# Substitutions in an antibody Fv modelled against a Moraxella transcriptional regulator

The target was a transcriptional regulator from an unclassified Moraxella, possibly a single domain of the protein.

Target sequence: MNNIDALIQHYGSQELLAKALGVTQGAISQWKTGKTTISPTNALKIEKITDGKFKAVDLCPQLIEIEKLKAPSGN

Starting Fv, numbered sequentially along each chain: VH: EVQLQQSGAELVRPGSSVKISCKGSGYNFTIHPMNWVKQRPGQGLEWIGQINPKFDDANYNGKFKGKATLTADKSSSTAYMQLSSLTSEDSAVYFCASDSTTDVTAIEFWGQGTSVTVSS VL: DIVLTQSPASLTVSLGQRATISCRASESVSFDGKSYVHWYQQKPGQPPKLLIYRASSLQSGIPARFSGSGSRTDFTLTINPVEADDVATYYCQQNFDFPLTFGGGTKLEIK

Folding the sequences together gives this model.
């Protein structure tokens, strides 16, 4: 089960997922078919509303590179 | 019972701004986007945009960017639309509208409308 | 933007007759067997009222004489039989993609 299908199942439908995120059905369809990828903003929203069940970096791998551009940890 | 109560009619001068309100009750205001729709006299319906109170962000029809500003106050369950730089083209009835409280995402609940009249 | 074109712009029918209103989208508003077009009724001085959602699903509290059909780009609202209370303007609306858009409306009158 890929990430988008699992996310749809978690919410029960594409419609409920779209409502929870404030996006359109067209956006969900494009993610499901792979026509577009989930944006960093939407990936972060998904992680927040699922209380971390879905990780933003798993939905949008570009966030890994974005985090590298932020200040690195001093540890 | 779901209700959307809008503020009263506005008579304003060209070049000014107006802010109209829409108070939601009987449902969870925070998780349902609030839409704003314009209807000029004798004309059809035109979507202005929607505010998502949960994320405090808005999506606008490009025709209304710079004209309309959408905000929401979760603590009072009230959405606001500010219209700036008013002209006679802004004279219309403005509706707030929210989707169903069920798993249906179609807009179901509508306010009664707020008439804005811009007179020179 | 997805443009919704309604036809006819106005329609006059006799009580008890069938009224048929068309809505055509400039691009598909369907995905995975669902169509994201909705139908509204609006009477003068009132806000719109939801009749049909997702092309063919009857909203709670709406009489069964209202029905909807269609997919992808071509959608139809049918009122059969037409009653006096049905005098109104009817709009289709899509929420498949932003901006949300409405059809131009169809005014129904009874002769």
């Amino acid at each position: 089960m890929n990430n988008i299908d699992a996310l749809i199942q978690h919410y029960g439908s594409q419609e409920l997922l779209a409502k929870a995120l404030g996006v359109t059905q067209g956006a969900i369809s494009q993610w499901k078919t792979g026509k577009t990828t989930i944006s960093p903003t939407n990936a972060l929203k998904i992680e927040k509303i699922t209380d971390g069940k879905f990780k933003a970096v798993d939905l949008c791998p570009q966030l890994i590179e974005i985090e590298k551009l932020k200040a690195p940890s001093g540890n | 019972e779901v209700q959307l109560q809008q503020s009263g009619a506005e008579l304003v001068r060209p070049g000014s701004s107006v802010k109209i309100s829409c108070k939601g009750s009987g449902y969870n205001f925070t998780i349902h986007p609030m839409n704003w729709v314009k209807q000029r006299p004798g004309q059809g319906l035109e979507w202005i945009g929607q505010i998502n109170p949960k994320f405090d962000d808005a999506n606008y029809n490009g025709k209304f960017k710079g004209k309309a500003t959408l905000t929401a106050d979760k603590s009072s369950s009230t959405a606001y639309m500010q219209l700036s730089s008013l002209t006679s083209e802004d004279s219309a009835v403005y509706f707030c509208a929210s989707d169903s409280t069920t798993d249906v995402t179609a807009i179901e609940f509508w306010g009664q409308g707020t008439s804005v009249t811009v007179s020179s | 933007d997805i443009v919704l074109t309604q036809s006819p712009a106005s329609l006059t029918v006799s009580l008890g007759q069938r009224a048929t209103i068309s809505c055509r989208a400039s691009e598909s508003v369907s995905f995975d067997g669902k169509s994201y077009v909705h139908w509204y009724q609006q009477k003068p001085g009132q806000p719109p009222k939801l009749l049909i959602y997702r092309a063919s699903s009857l909203q709670s509290g709406i009489p069964a004489r209202f029905s909807g059909s269609g997919s992808r780009t071509d959608f139809t609202l049918t009122i059969n039989p037409v009653e006096a209370d049905d005098v109104a303007t009817y709009y289709c609306q899509q929420n498949f993609d932003f901006p949300l858009t409405f059809g131009g409306g169809t005014k129904l009158e009874i002769k």

All structures and substitution effects were obtained by computation, and none was measured experimentally.

## 1. Heavy-chain N52M

With heavy-chain N52M, in CDR-H2, predicted binding was stronger. The asparagine had only grazed target L21 and G22, and the methionine made similarly marginal contact with target K19 and A20. Elsewhere, heavy-chain P33 came to rest against target K19, while light-chain R54 lost its salt bridge to target E15. A flexible, nonpolar side chain may have suited this helix end better than an amide, although the weak direct contacts did not establish a cause. The candidate became the parent sequence.

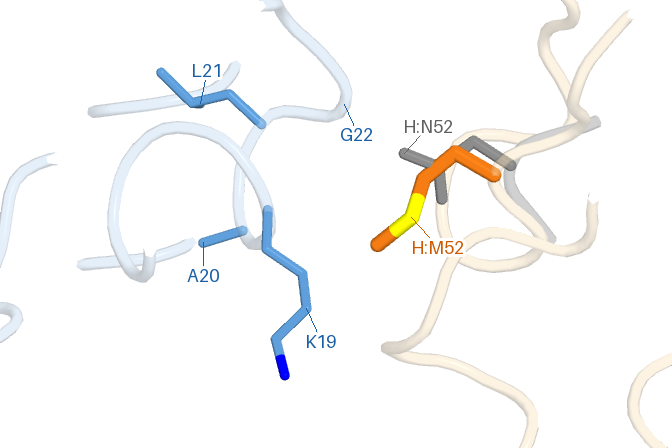
Heavy-chain N52M near target K19, A20, L21 and G22, with the old side chain in gray, the new one in orange and target residues in blue. Only one of the repeated predictions is pictured each time, with dashes for its possible hydrogen bonds; the description keeps to bonds found in a majority of the models.

## 2. Heavy-chain K54N

The candidate carrying heavy-chain K54N, also in CDR-H2, was predicted to bind more tightly. The lysine had lain against target I49, whereas the shorter asparagine only brushed target A20, K48 and I49. Heavy-chain M52 settled against target G22, heavy-chain T105 met target L16, and light-chain Y36 gained a hydrogen bond to target Q25. Removing a positive charge near target K48 may have eased repulsion and allowed a closer fit elsewhere. The substitution was carried forward.

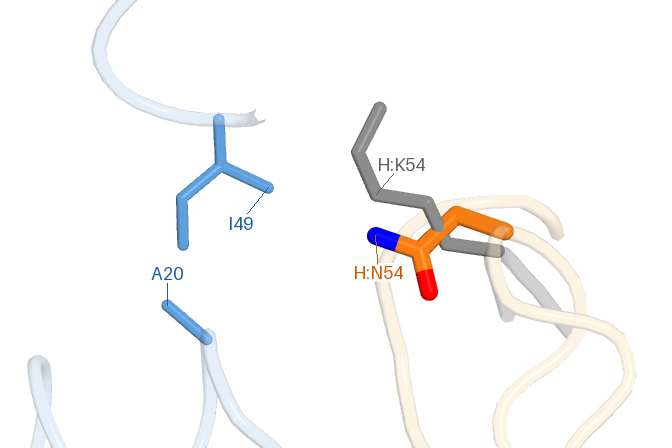
Heavy-chain K54N with target A20 and I49.

## 3. Light-chain D97E

Light-chain D97E, in CDR-L3, left predicted binding essentially unchanged. The aspartate had formed a hydrogen bond with target T24, which the longer glutamate scarcely contacted. A backbone hydrogen bond between light-chain F96 and target Q25 also disappeared. These bonds apparently added little net stability, perhaps because water could replace them. The parent sequence was kept.

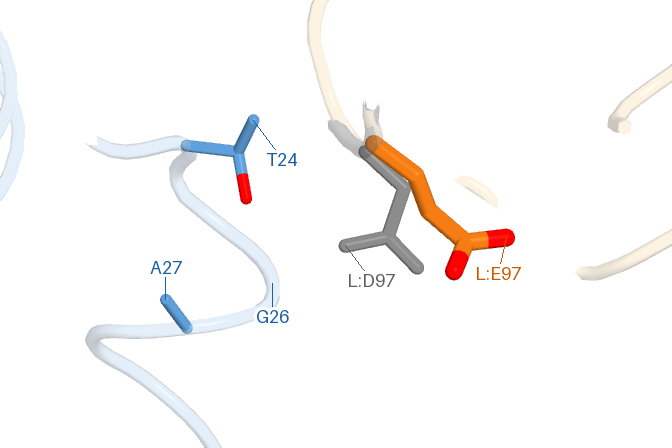
Light-chain D97E with target T24, G26 and A27.

## 4. Heavy-chain D103T

Heavy-chain D103T, in CDR-H3, was computed to be about neutral. The aspartate had rested against target L16, but the threonine made no persistent target contact. Heavy-chain T105 also lost contact with target L16, and light-chain R54 with target E15, while light-chain D32 gained a hydrogen bond to target Q14. A carboxylate is a poor partner for leucine, so the original contact may have been worth little. The substitution was not retained.

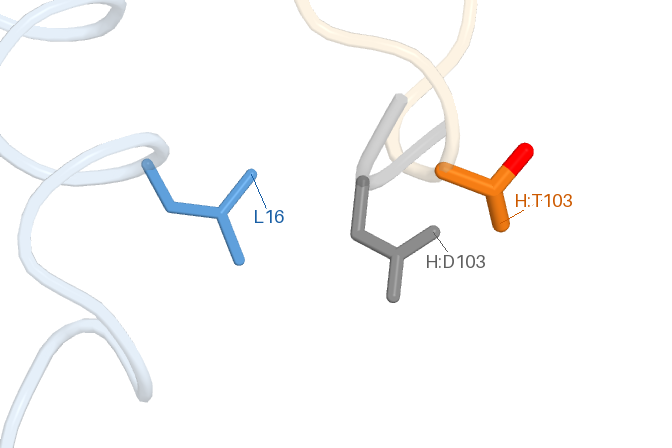
Heavy-chain D103T with target L16.

## 5. Light-chain F98P

Light-chain F98P, in CDR-L3, came out far behind in the prediction. The phenylalanine had lain against T24, in the target loop spanning G22 to T24. With proline, the complex could not be modelled reliably, so no new contacts could be assigned. Loss of the broad aromatic surface was a plausible cause, and proline's restricted backbone may also have distorted CDR-L3. The parent sequence stood.

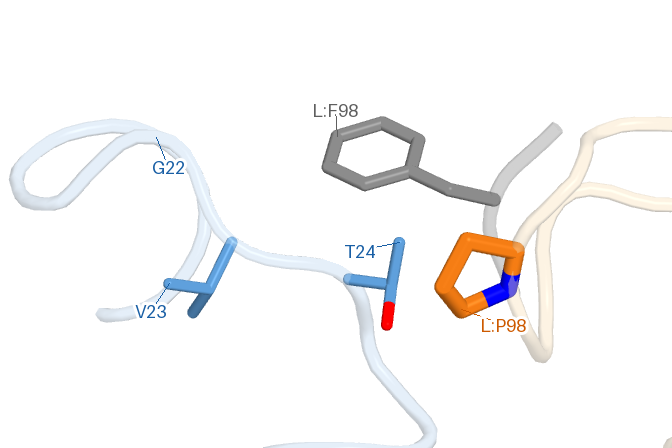
Light-chain F98P with target G22, V23 and T24.

## 6. Light-chain F96Y

Light-chain F96Y, in CDR-L3, was expected to enhance affinity. Like phenylalanine, the tyrosine lay against target Q25 and G26 and made backbone hydrogen bonds with target T24 and G26. It lost the backbone bond to target Q25 but added a hydrogen bond to target S29. Light-chain D32 also gained a hydrogen bond to target Q14, while light-chain R54 lost contact with target E15.

The benefit probably came from preserving the ring's fit at the start of this target helix while supplying a hydroxyl for the nearby serine. This candidate became the new parent sequence.

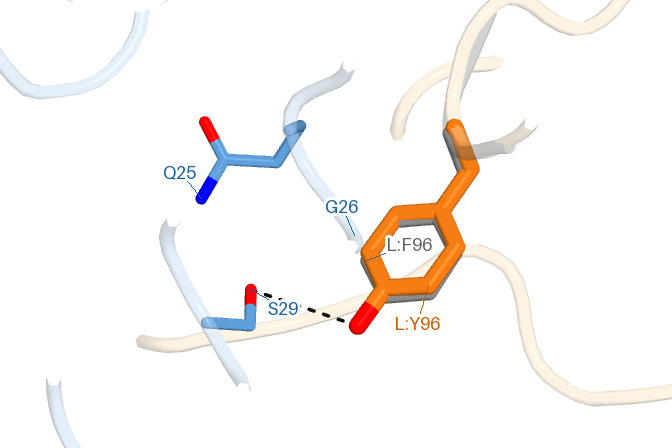
Light-chain F96Y with target Q25, G26 and S29.

## 7. Light-chain F31N

Predicted binding was weaker with light-chain F31N, in CDR-L1. The phenylalanine had covered target Q14, S29, K32 and T33. The asparagine formed hydrogen bonds with target Q14 and S29 and stayed close to the serine, but no longer reached target K32 or T33. Light-chain D32 lost its salt bridge to target K32, and contacts with target E15 and L16 were also lost.

New backbone-mediated hydrogen bonds from heavy-chain N59, T102 and T105 to target G22, K19 and E15, respectively, did not compensate. Broad coverage by a ring thus seemed more valuable here than added polar bonds, even on a polar surface. The substitution was dropped.

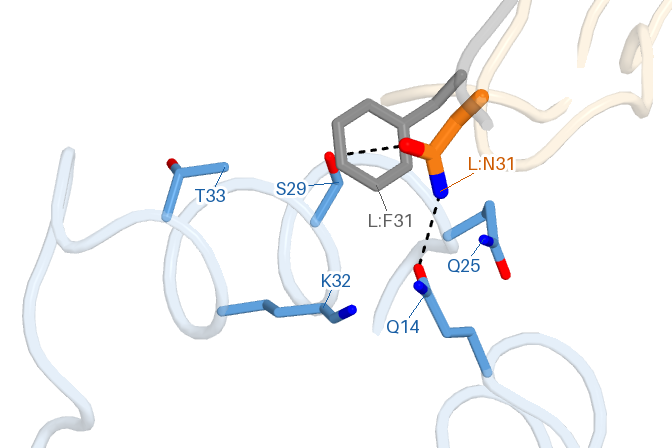
Light-chain F31N with target Q14, Q25, S29, K32 and T33.

## 8. Heavy-chain P33K

Heavy-chain P33K, in CDR-H1, was computed to be strongly unfavorable. The proline had sat against target K19, and the lysine variant yielded no dependable binding arrangement. Placing a positive charge beside the target lysine may have caused repulsion, though no contacts were available to support this. The parent sequence was unchanged.

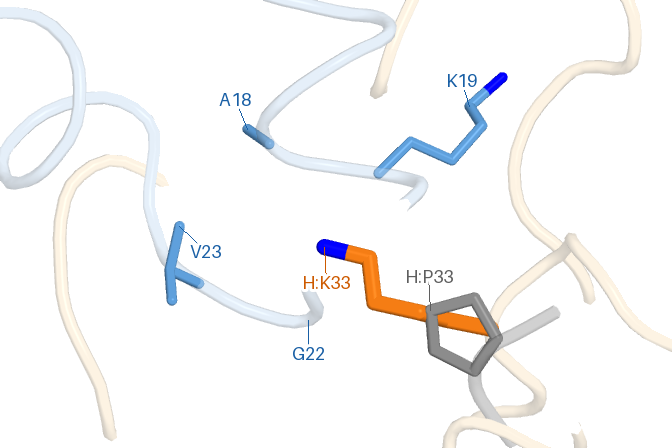
Heavy-chain P33K with target A18, K19, G22 and V23.

## 9. Light-chain F98L

With light-chain F98L, the Fv was predicted to bind much more weakly. Leucine preserved the phenylalanine's contact with target T24. However, heavy-chain H32 lost a hydrogen bond to target K19, heavy-chain P33 lost contact with that lysine, and heavy-chain T105 parted from target L16. These changes on the other chain suggested that the flat ring helped position the Fv as a whole, a role that a branched hydrophobic side chain did not fill. The candidate was set aside.

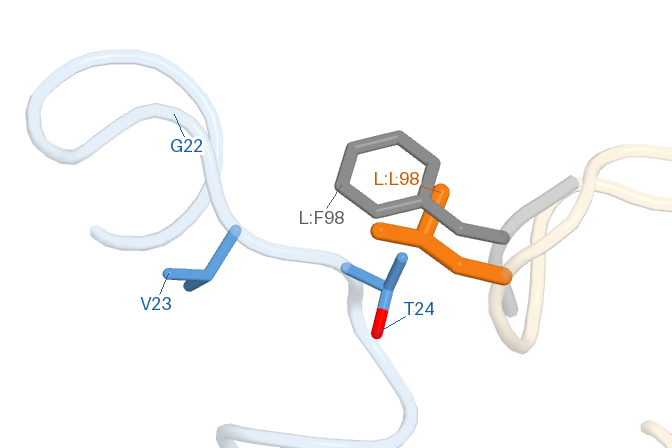
Light-chain F98L with target G22, V23 and T24.

## 10. Light-chain F98E

Light-chain F98E was expected to reduce affinity. The glutamate also maintained contact with target T24, and heavy-chain Q50 gained a hydrogen bond to the backbone of target G22. The penalty was smaller than with proline or leucine, so hydrophobicity alone could not account for the preferences here. Every replacement removed the aromatic ring, pointing to its shape as the useful feature, although the contacts did not fully explain their order. Phenylalanine was kept.

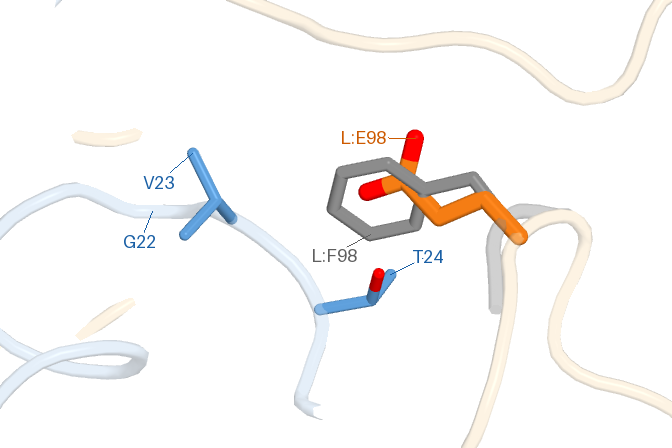
Light-chain F98E with target G22, V23 and T24.

## 11. Heavy-chain D57L

Predicted binding was much weaker after heavy-chain D57L, in CDR-H2. The aspartate had formed a salt bridge with target K45, whereas the leucine hardly reached that residue. Heavy-chain T105 lost contact with target L16, and light-chain Y36 lost a hydrogen bond to target E15. The candidate did gain a salt bridge from light-chain R54 to target E15 and a hydrogen bond from heavy-chain N59 to the target G22 backbone. The large penalty despite these gains suggested that the charge pair with target K45 was an important anchor. The substitution was not carried forward.

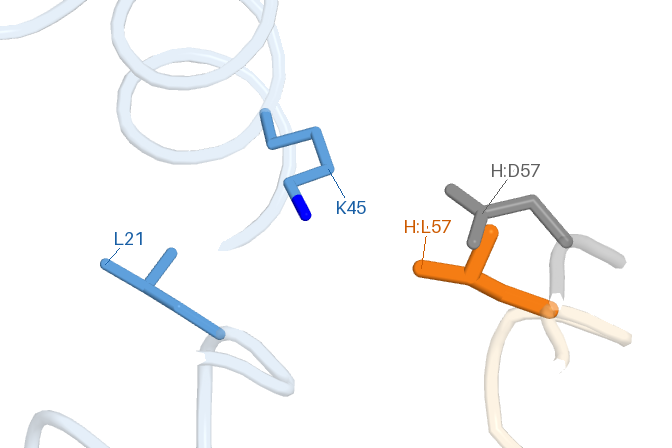
Heavy-chain D57L with target L21 and K45.

## 12. Heavy-chain D99V

Heavy-chain D99V, in CDR-H3, came out ahead in the prediction. The aspartate had formed a salt bridge with target K19 in the starting design, but in the parent sequence it made only glancing contact. Valine fitted against the lysine, heavy-chain T102 and V104 gained backbone hydrogen bonds to it, and heavy-chain Q50 bonded to the target G22 backbone. In exchange, heavy-chain H32 lost its hydrogen bond to target K19, and heavy-chain P33 and T105 loosened from target K19 and L16, respectively.

Lysine has a long hydrocarbon stem as well as a charged tip. Valine may have complemented that stem while the CDR-H3 backbone satisfied the tip, avoiding the cost of burying a poorly paired carboxylate. The candidate was adopted as the parent sequence.

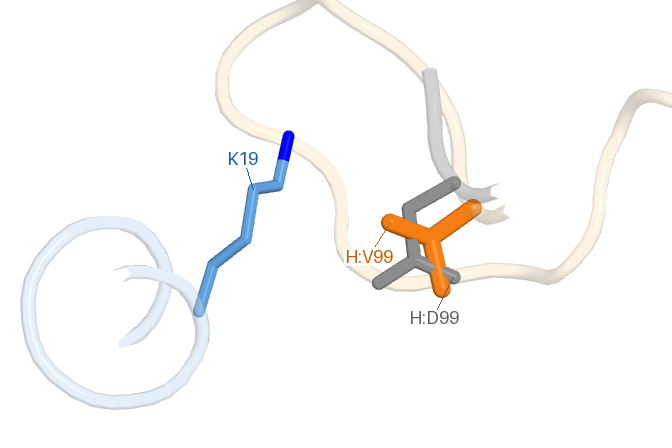
Heavy-chain D99V with target K19.

## 13. Heavy-chain P33Q

Heavy-chain P33Q made no appreciable difference to predicted binding. Proline was by now only marginally in contact with target K19. Glutamine lay against target K19 and G22 and formed a hydrogen bond with the lysine's backbone, but heavy-chain V99 lost its own contact with that lysine, so the changes may have cancelled. Tolerance of a long, neutral side chain was consistent with charge having been the difficulty in heavy-chain P33K, although the parent sequences differed. Proline remained in place.

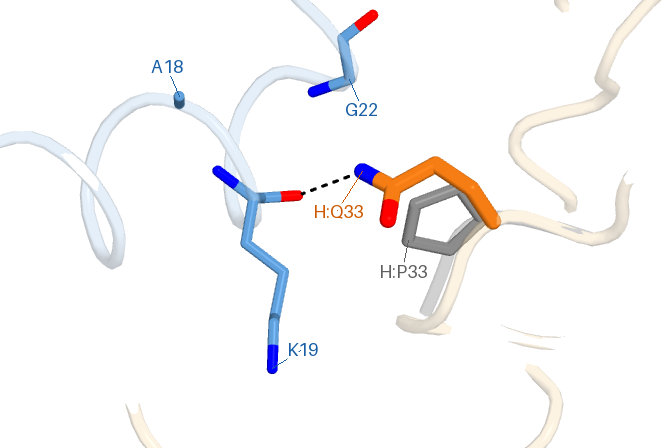
Heavy-chain P33Q with target A18, K19 and G22.

## 14. Light-chain Y36D

Light-chain Y36D, in CDR-L1, was expected to reduce affinity sharply. The tyrosine had rested against target E15 and Q25 and formed a hydrogen bond with the glutamine, whereas the aspartate only skimmed target Q25. Heavy-chain V104 lost its backbone hydrogen bond to target K19, and heavy-chain T105 lost its hydrogen bonds to target E15. Light-chain F98 gained contact with target V23. Removing the ring probably deprived this region of support, and a negative charge near target E15 may have added to the cost. The parent sequence was retained.

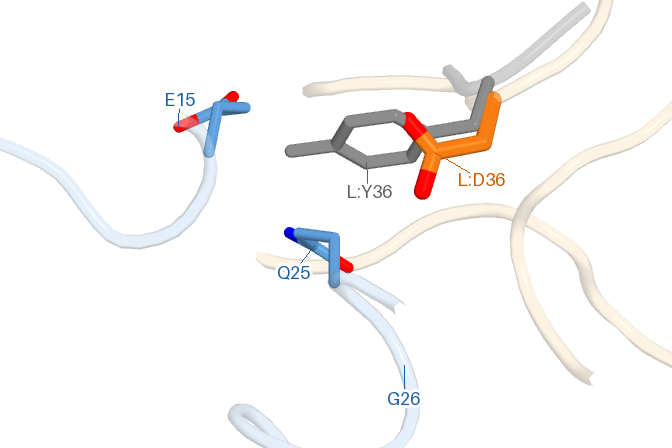
Light-chain Y36D with target E15, Q25 and G26.

## 15. Light-chain Y36R

The candidate with light-chain Y36R was predicted to bind far more weakly. Arginine could in principle have paired with target E15, but no trustworthy model of the complex emerged to compare with the tyrosine's contacts at target E15 and Q25. Since both charges were strongly disfavored, the position appeared to depend on tyrosine's shape and neutral hydrogen-bonding group. Tyrosine was kept.

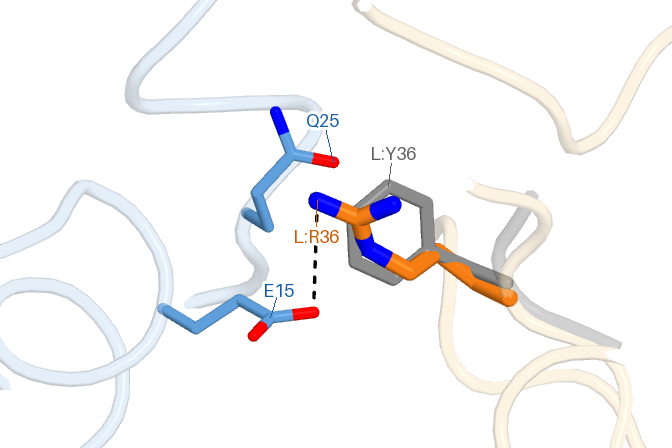
Light-chain Y36R with target E15 and Q25.

## 16. Heavy-chain H32T

Heavy-chain H32T, in CDR-H1, was computed to be unfavorable. The histidine had lain against target K19, while the smaller threonine had no lasting target contact. Heavy-chain V104 and T105 lost their hydrogen bonds to target K19 and E15, respectively, although light-chain K34 gained a salt bridge and light-chain Y36 a hydrogen bond to target E15. The histidine ring may have held the lysine in position for CDR-H3. The substitution was discarded.

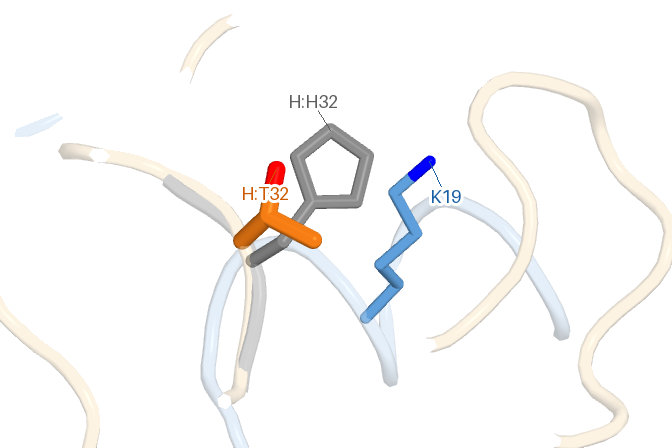
Heavy-chain H32T with target K19.

## Final design and target preferences

The best design combined heavy-chain N52M, K54N and D99V with light-chain F96Y. It was predicted to bind much more tightly than the starting Fv, and its interface was modelled with confidence.

Final sequence: VH: EVQLQQSGAELVRPGSSVKISCKGSGYNFTIHPMNWVKQRPGQGLEWIGQIMPNFDDANYNGKFKGKATLTADKSSSTAYMQLSSLTSEDSAVYFCASVSTTDVTAIEFWGQGTSVTVSS VL: DIVLTQSPASLTVSLGQRATISCRASESVSFDGKSYVHWYQQKPGQPPKLLIYRASSLQSGIPARFSGSGSRTDFTLTINPVEADDVATYYCQQNYDFPLTFGGGTKLEIK

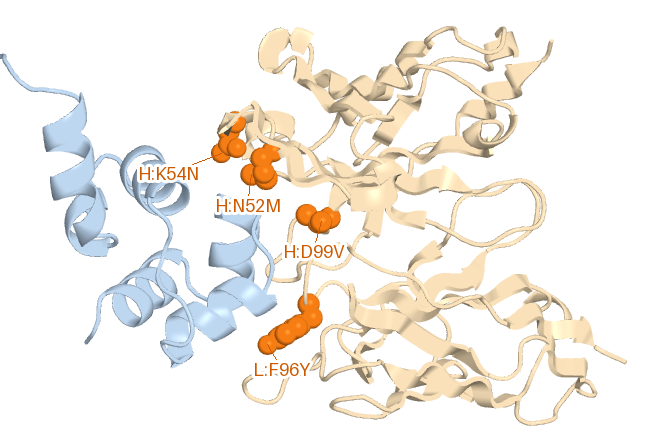
The final complex, with the target in pale blue, the Fv in pale orange and side chains that differ from the start as orange spheres.

Around target K19, the predictions favored a ring at heavy-chain H32, a small nonpolar side chain at heavy-chain V99 and hydrogen bonds from the CDR-H3 backbone. Near target L21, G22, K45 and I49, they favored an acidic partner for the lysine at heavy-chain D57, methionine at heavy-chain position 52 and neutral asparagine at position 54. Heavy-chain F55 covered this patch and heavy-chain T105 bonded to target E15, but neither was varied.

On the light chain, the predictions favored aromatic side chains: F31 over target Q14, S29, K32 and T33, Y36 against target E15 and Q25, Y96 with a hydroxyl for target S29, and F98 against target T24. Light-chain position 97 and heavy-chain positions 33 and 103 each tolerated a substitution without predicted benefit. The changes to avoid, according to the predictions, were replacing these rings with nonaromatic side chains, even ones that added hydrogen bonds, removing the carboxylate facing target K45, and placing a lysine beside target K19.